# Designing a nanobody against the enamine deaminase RidA

The target, enamine deaminase RidA from Alphaproteobacteria: MPLSRGVAAGGFIFVSGQLGFGPDGELVEGGVSVQTQKTLLNIEAILQQAGATLDDVVKVTGWLASETDFPLFNEVYGAFFKFSPPARSMVVSKLLIPGALVELEAVAVCKT

The starting nanobody, numbered sequentially along its chain: EVQLVESGGGLVQAGGSLRLSCVASGIDSRRPFLAWYRQPPGNERDWVATIIKDVILRADSVKGRFTVSRDNAKNTLYLQMNSLEPEDTATYYCWDFDEDIWGQGTLVTVSS

Folding the sequences together gives this model.
Amino acid sequence: MPLSRGVAAGGFIFVSGQLGFGPDGELVEGGVSVQTQKTLLNIEAILQQAGATLDDVVKVTGWLASETDFPLFNEVYGAFFKFSPPARSMVVSKLLIPGALVELEAVAVCKT
Amino acid sequence: EVQLVESGGGLVQAGGSLRLSCVASGIDSRRPFLAWYRQPPGNERDWVATIIKDVILRADSVKGRFTVSRDNAKNTLYLQMNSLEPEDTATYYCWDFDEDIWGQGTLVTVSS
Repeated sequence: MPLSRGVAAGGFIFVSGQLGFGPDGELVEGGVSVQTQKTLLNIEAILQQAGATLDDVVKVTGWLASETDFPLFNEVYGAFFKFSPPARSMVVSKLLIPGALVELEAVAVCKT
Repeated sequence: EVQLVESGGGLVQAGGSLRLSCVASGIDSRRPFLAWYRQPPGNERDWVATIIKDVILRADSVKGRFTVSRDNAKNTLYLQMNSLEPEDTATYYCWDFDEDIWGQGTLVTVSS
């Protein structure tokens, strides 16, 4: 794929859109609730390679496959961003990966 | 060589309680992120509960009846199940978010 998982520039880390893929490259079981959990953990794994964590995230942009999933998505999201949540944009859209219910991208502050 | 071992399943009457354990071994320096799933007879596995950053996440079907706790020194996740109903009959599995590894499961049968 012609993309980087994360790019550090201008004091920020830009994380490519992540999905709820497990280590085997398949979407995790458990619907939007578990796909959101894994998506956020995948974002954090990328951030940790640059010395950052989800606590350093300042912006999240997200896409849901269905508006009816928003309450379940939002409950999980809130657990990860309980204090000082980042700025956020969310919309409904068809996702490119069959079976994907959520995709998130993030911008974090670089600690260098 | 992470291994997950569930225990605590059995036969219980409706309204009863059980406590399940999931012990992770083969992990020496990381905190495992573990979740409970269940597979009712003839159905797919469904997510039940996770604990992340001391926030409990639970499927709507078990809110108010089930809770989770974790003993990090023992790498053990617990599922406390109260007010059990026949629809809770399932094999309960532990799952490791990082390794994408399942335990062998423990059977819970709730009689009416």

All structures and binding effects described here were predicted by computation, not measured in experiments.

Step 1. The binder substitutions I52N and V55L, both in CDR2, were expected to reduce affinity. I52 had rested against the target's Q37 and F80, and V55 against its A79, but the variant had no reliable predicted pose. A polar asparagine may have suited that surface poorly, or leucine may have been the wrong shape. The starting sequence remained the working design.

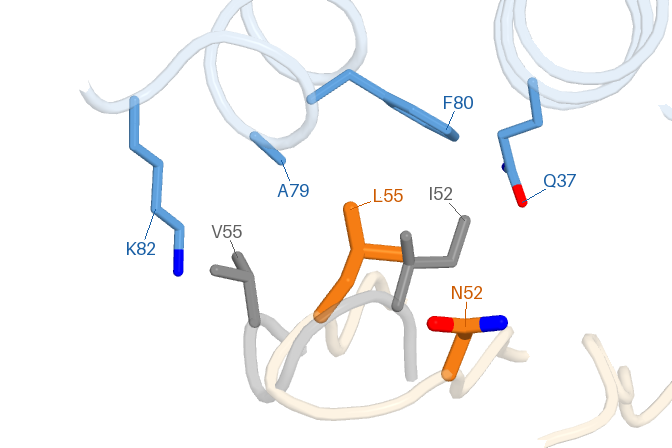
V55L and I52N near target Q37, A79, F80 and K82, with old side chains in gray, new ones in orange and target residues in blue. Only one of the repeated predictions is pictured each time, with dashes for its possible hydrogen bonds; the text follows the consensus of the predictions, so the two can differ.

Step 2. P32A in CDR1 and V55I in CDR2 came out far ahead in the prediction and entered the working design. Position 32 made no lasting target contact either way. I55, one carbon larger than valine, kept target A79 and also reached F80, while the binder's I52 shifted from target Q37 and F80 to L41. Fuller hydrophobic coverage was a plausible cause, though removing the proline may also have mattered.

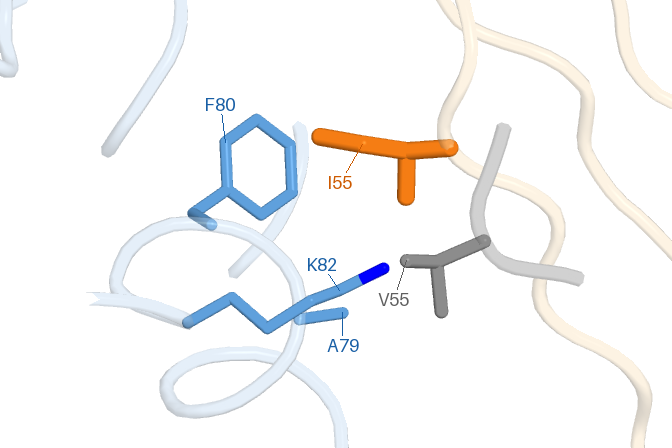
V55I beside target A79, F80 and K82.

Step 3. F97Y, in CDR3, was computed to be strongly unfavorable. F97 had nestled against target V34, Q37 and L41, its backbone hydrogen-bonded to K38. With one added hydroxyl, the binder could no longer be placed with confidence, suggesting that this largely nonpolar spot lacked room or a partner for the group.

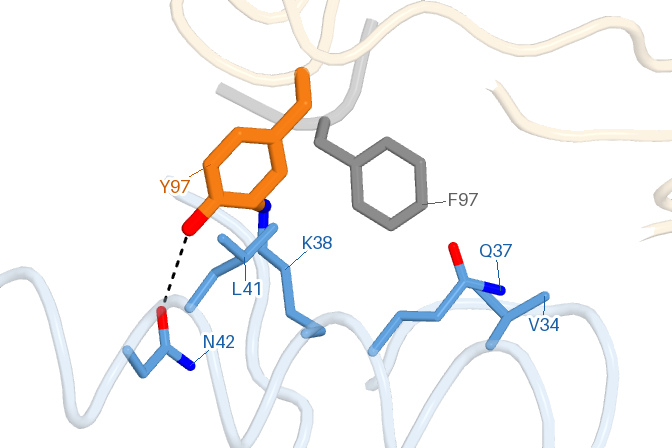
F97Y among target V34, Q37, K38, L41 and N42.

Step 4. K53L in CDR2, together with F97I, was predicted to diminish binding sharply. The pair removed the lysine that formed a salt bridge with target E44 and the ring that lay against target V34, Q37 and L41. No dependable pose emerged, and either loss could have been responsible.

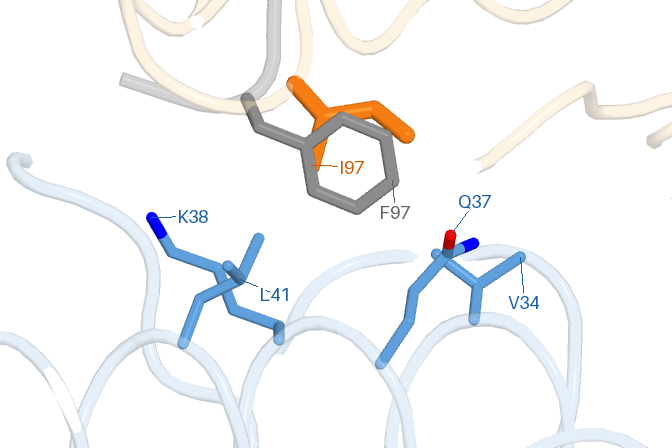
F97I with target V34, Q37, K38 and L41.

Step 5. The predicted effect of D98E in CDR3 was positive, and the working design adopted it. Glutamate carries the same charge on a longer side chain, but both residues only grazed target P23 and K38, so the contacts did not explain the gain.

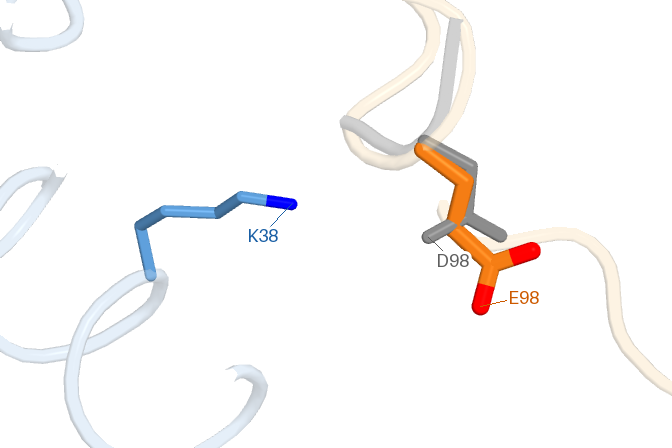
D98E next to target K38.

Step 6. I55L came out far behind in the prediction. I55 had covered target A79 and F80, whereas its isomer left the binding pose uncertain. The two are similarly hydrophobic, so shape probably mattered: isoleucine, like valine, branches next to the backbone, and leucine one carbon farther out.

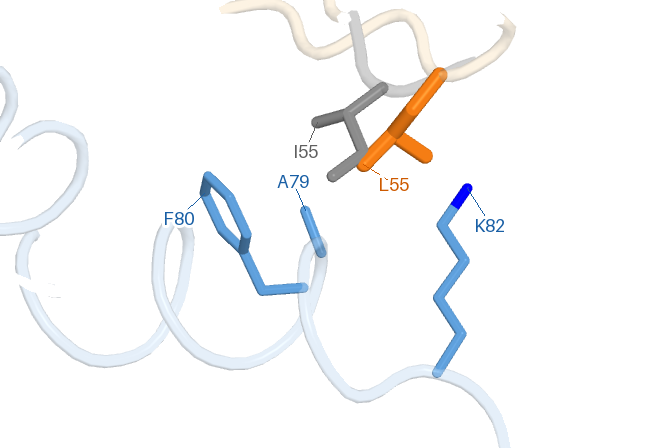
I55L alongside target A79, F80 and K82.

Step 7. R31P, L57M and E98R, one in each CDR, were expected to reduce affinity greatly. R31 had made no consistent contact, L57 had sat against target Q37, V76 and A79, and E98 had lain near target K38. Arginine might have repelled that lysine, but with three changes and no trustworthy pose, the cause stayed open.

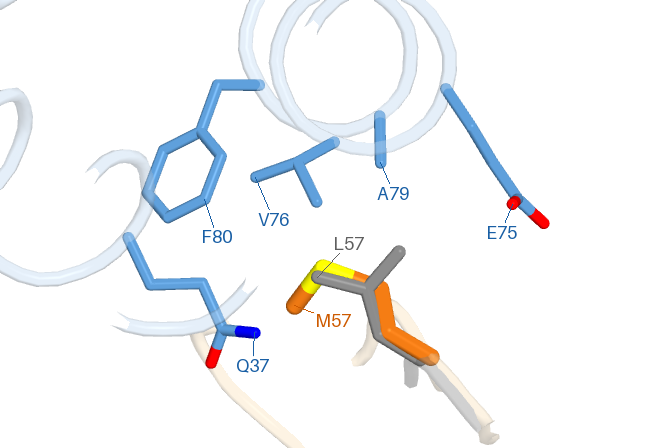
L57M laid onto the earlier design's pose, with target Q37, E75, V76, A79 and F80.

Step 8. F33V in CDR1, with I52Y and F97M, was predicted to boost binding substantially, and all three joined the working design. V33 still touched target L41. Y52 kept that same neighbor, added packing against target E44 and F80, and hydrogen-bonded to E44. M97 traded the phenylalanine's contacts for packing along target K38. The tyrosine's broad ring and polar tip offered the likeliest explanation, although its contribution was not isolated.

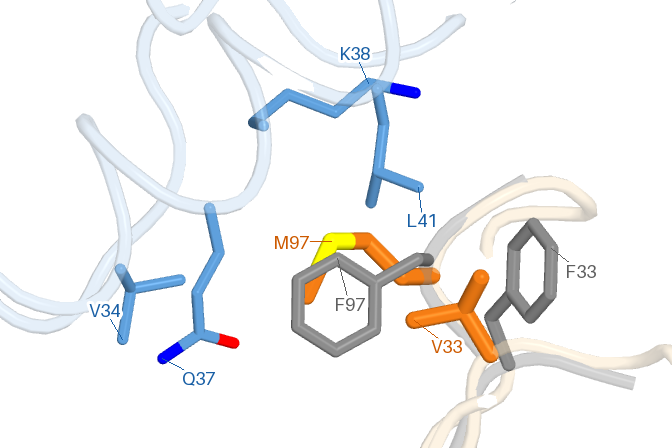
F97M and F33V near target V34, Q37, K38 and L41.

Step 9. V33Q and Y52W were computed to be unfavorable. Q33 stayed against target L41 and gained a hydrogen bond to K38. W52 covered the same target residues as tyrosine but lacked its hydrogen bond to E44. That loss, or the cost of stripping water from glutamine, may have outweighed the new bond.

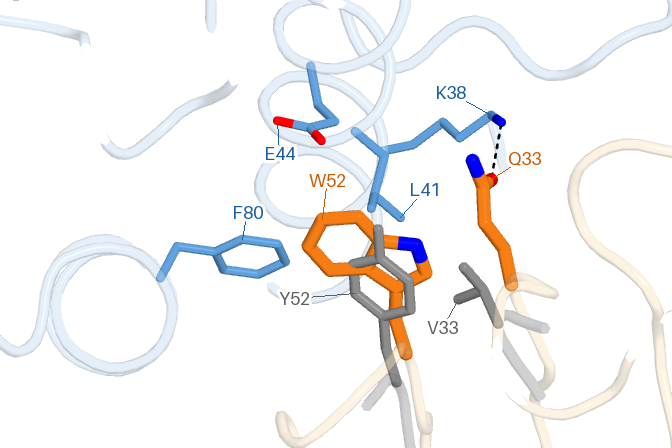
Y52W and V33Q with target K38, L41, E44 and F80.

Step 10. For T50I and D54S in CDR2, plus E98Q, the predicted effect was strongly negative. I50 leaned on target V34 and Q37 but could not reproduce threonine's hydrogen bond to Q37. The salt bridge that E98 by now made with target K38 became a hydrogen bond, and S54 lost a faint contact with target K82. The binder's K53 also lost its bridge to target E44, so weakened polar pairing was a reasonable explanation.

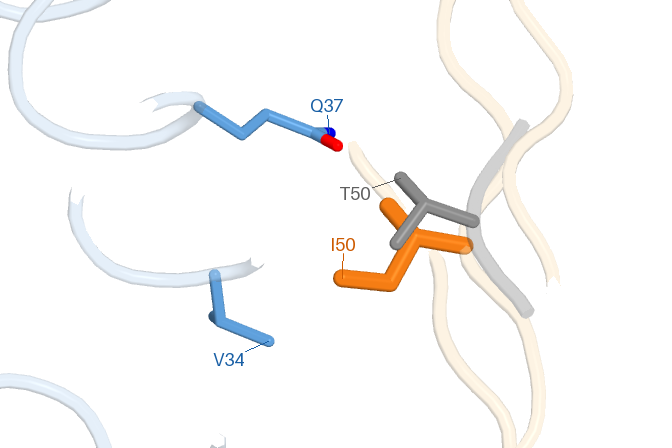
T50I beside target V34 and Q37.

Step 11. The combination of I55R and E98I came out behind in the prediction. R55 still lay against target A79 and F80 and added hydrogen bonds to their backbones. However, I98 could not form a salt bridge with target K38, and the binder's K53 lost its bridge to target E44. The new bonds apparently did not compensate.

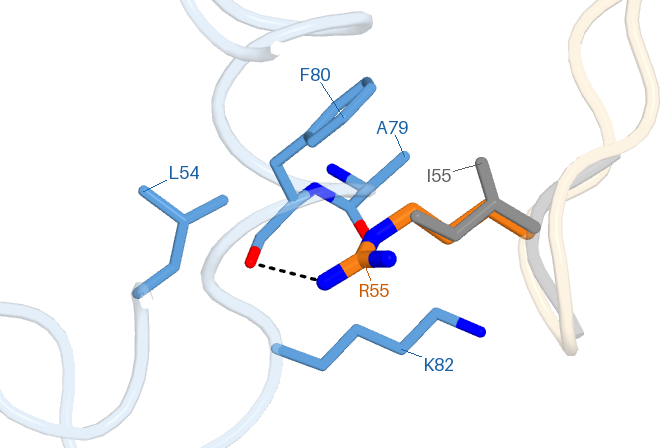
I55R among target L54, A79, F80 and K82.

Step 12. On its own, L57R was predicted to diminish binding severely. Leucine had fitted against target Q37, V76 and A79, and with arginine no convincing pose was found. A long, charged side chain was probably hard to bury on this mostly nonpolar helical surface.

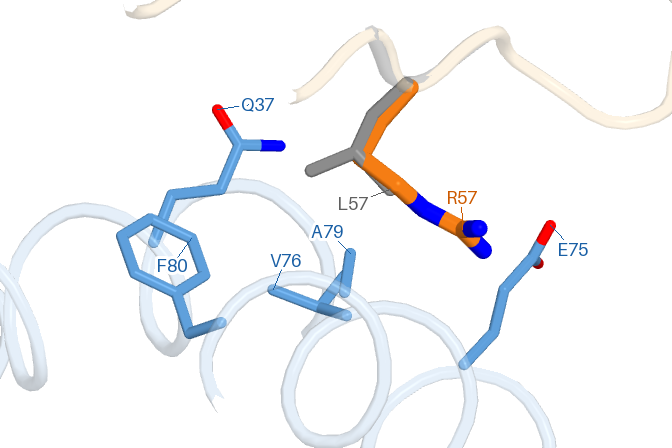
L57R laid onto the earlier design's pose, with target Q37, E75, V76, A79 and F80.

Step 13. Y52F paired with I55M was expected to reduce affinity. M55 preserved the contacts with target A79 and F80, but F52 lost target E44 and F80, retaining only L41. The binder's K53 and L57 also lost their links to target E44 and A79, respectively. This hinted that the tyrosine hydroxyl helped hold CDR2 in place, though methionine may have shared the blame.

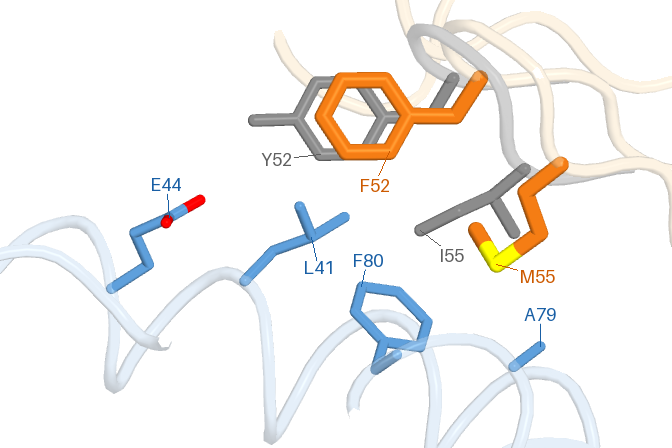
Y52F and I55M near target L41, E44, A79 and F80.

Step 14. L57F and M97L were computed to be highly unfavorable. F57 kept leucine's partners and added target F80, while L97 touched target K38 as methionine had. The contacts did not account for the drop, though a bulkier or more branched side chain can touch the same neighbors and fit less comfortably.

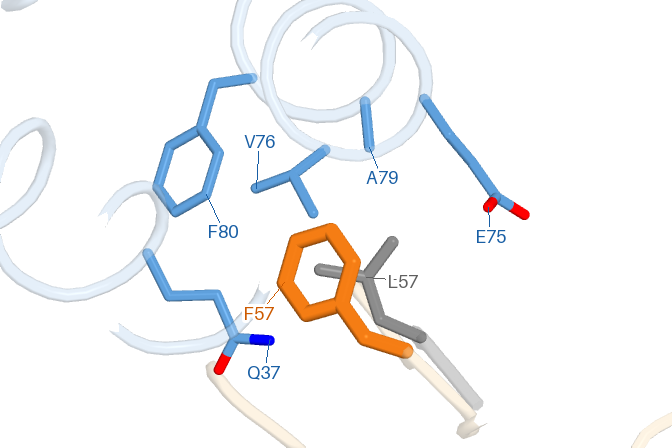
L57F with target Q37, E75, V76, A79 and F80.

Step 15. With V33I, D54P and E98D, the binder came out far behind in the prediction. I33 retained target L41 and D98 the salt bridge to target K38, while P54 made no stable contact. Nearby, target E44 lost its packing with the binder's Y52 and its salt bridge with K53. Proline's restricted backbone might have distorted CDR2, but it was not tested alone.

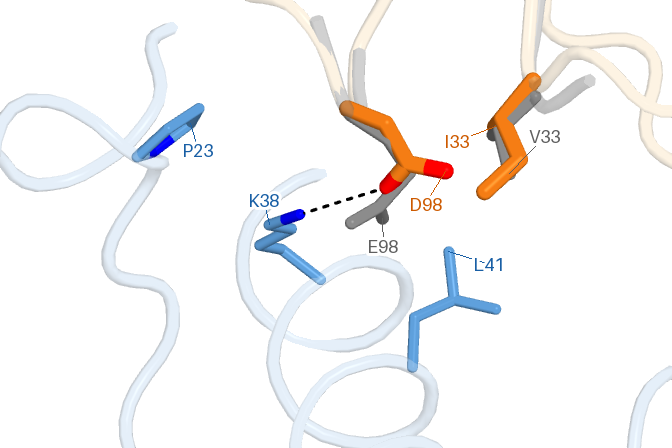
E98D and V33I alongside target P23, K38 and L41.

Step 16. The predicted effect of V33A with the CDR3 substitutions E98H and D100N was roughly neutral, and the working design stayed as it was. A33 scarcely reached target L41, and H98 gave up the salt bridge to target K38. In exchange, N100 replaced a like-charge encounter with target D24 by a hydrogen bond, and the binder's M97 moved onto target Q37 and L41. Gains and losses may have canceled.

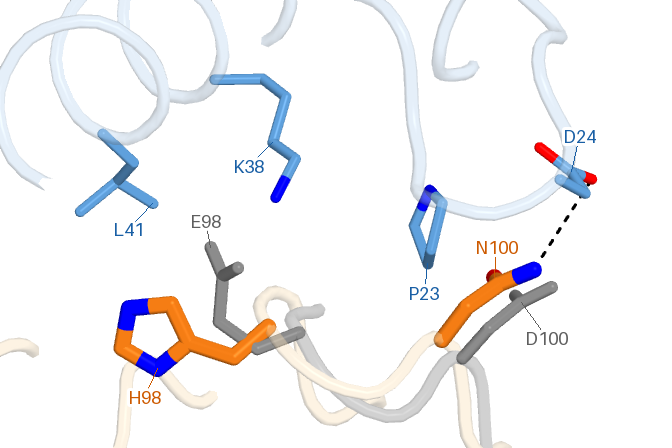
D100N and E98H near target P23, D24, K38 and L41.

Step 17. R31T and K53R came out about level in the prediction and were not kept. Position 31 still had no persistent target contact, and R53 maintained the salt bridge with target E44, suggesting that either positive side chain could serve there.

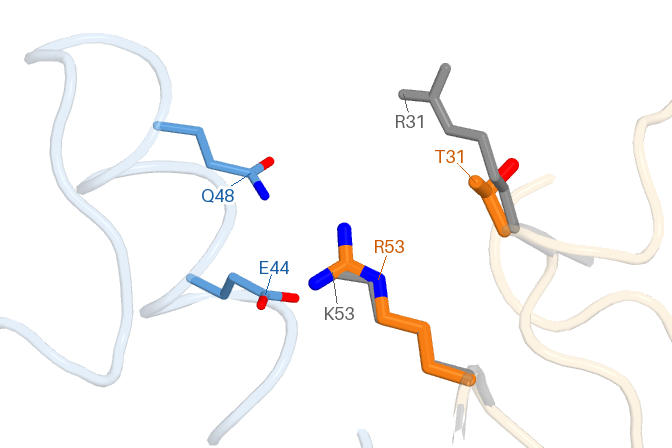
K53R and R31T with target E44 and Q48.

Step 18. Y52W, this time with W95H in CDR3, was predicted to diminish binding. W52 again lacked the hydrogen bond to target E44, and the binder's K53 lost its salt bridge to that residue. The smaller H95 gave up tryptophan's contact with target V28. Either substitution could have caused the decline.

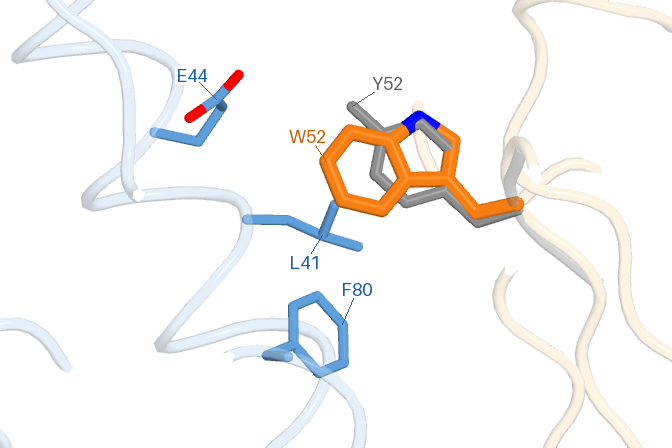
Y52W beside target L41, E44 and F80.

The best design overall was the one from step 8, which came out far ahead of the start in the prediction and had a confidently modelled interface. It carried P32A, F33V, I52Y, V55I, F97M and D98E.

Its sequence: EVQLVESGGGLVQAGGSLRLSCVASGIDSRRAVLAWYRQPPGNERDWVATIYKDIILRADSVKGRFTVSRDNAKNTLYLQMNSLEPEDTATYYCWDMEEDIWGQGTLVTVSS

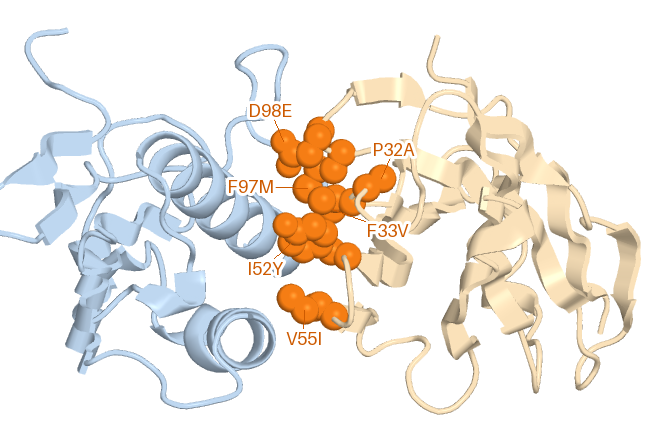
The whole final complex, with the target in pale blue, the binder in pale orange and side chains that differ from the start as orange spheres.

Against this target, the predictions favored closely fitted hydrophobic side chains bordered by polar partners, especially in CDR2. That meant isoleucine at binder position 55 for target A79 and F80, leucine at 57 for target Q37, V76 and A79, and tyrosine at 52 to span target L41 and F80 while hydrogen-bonding to E44. Valine at 33 and methionine at 97 were favored in combination with that tyrosine.

Around this core, the evidence came mostly from combined substitutions. It pointed to threonine at 50 for target Q37, lysine or arginine at 53 for target E44, glutamate at 98 for target K38, and tryptophan at 95 for target V28. The framework contributed contacts that were never varied: Y37 and R45 with target E29, W47 with target S33 and V34, and K63 with target E75.

The clearest things to avoid were leucine at binder position 55, arginine at 57 and tyrosine at 97, each strongly disfavored on its own. Variants that loosened the contacts with target E44 also consistently came out behind in the predictions, even when they added hydrogen bonds elsewhere.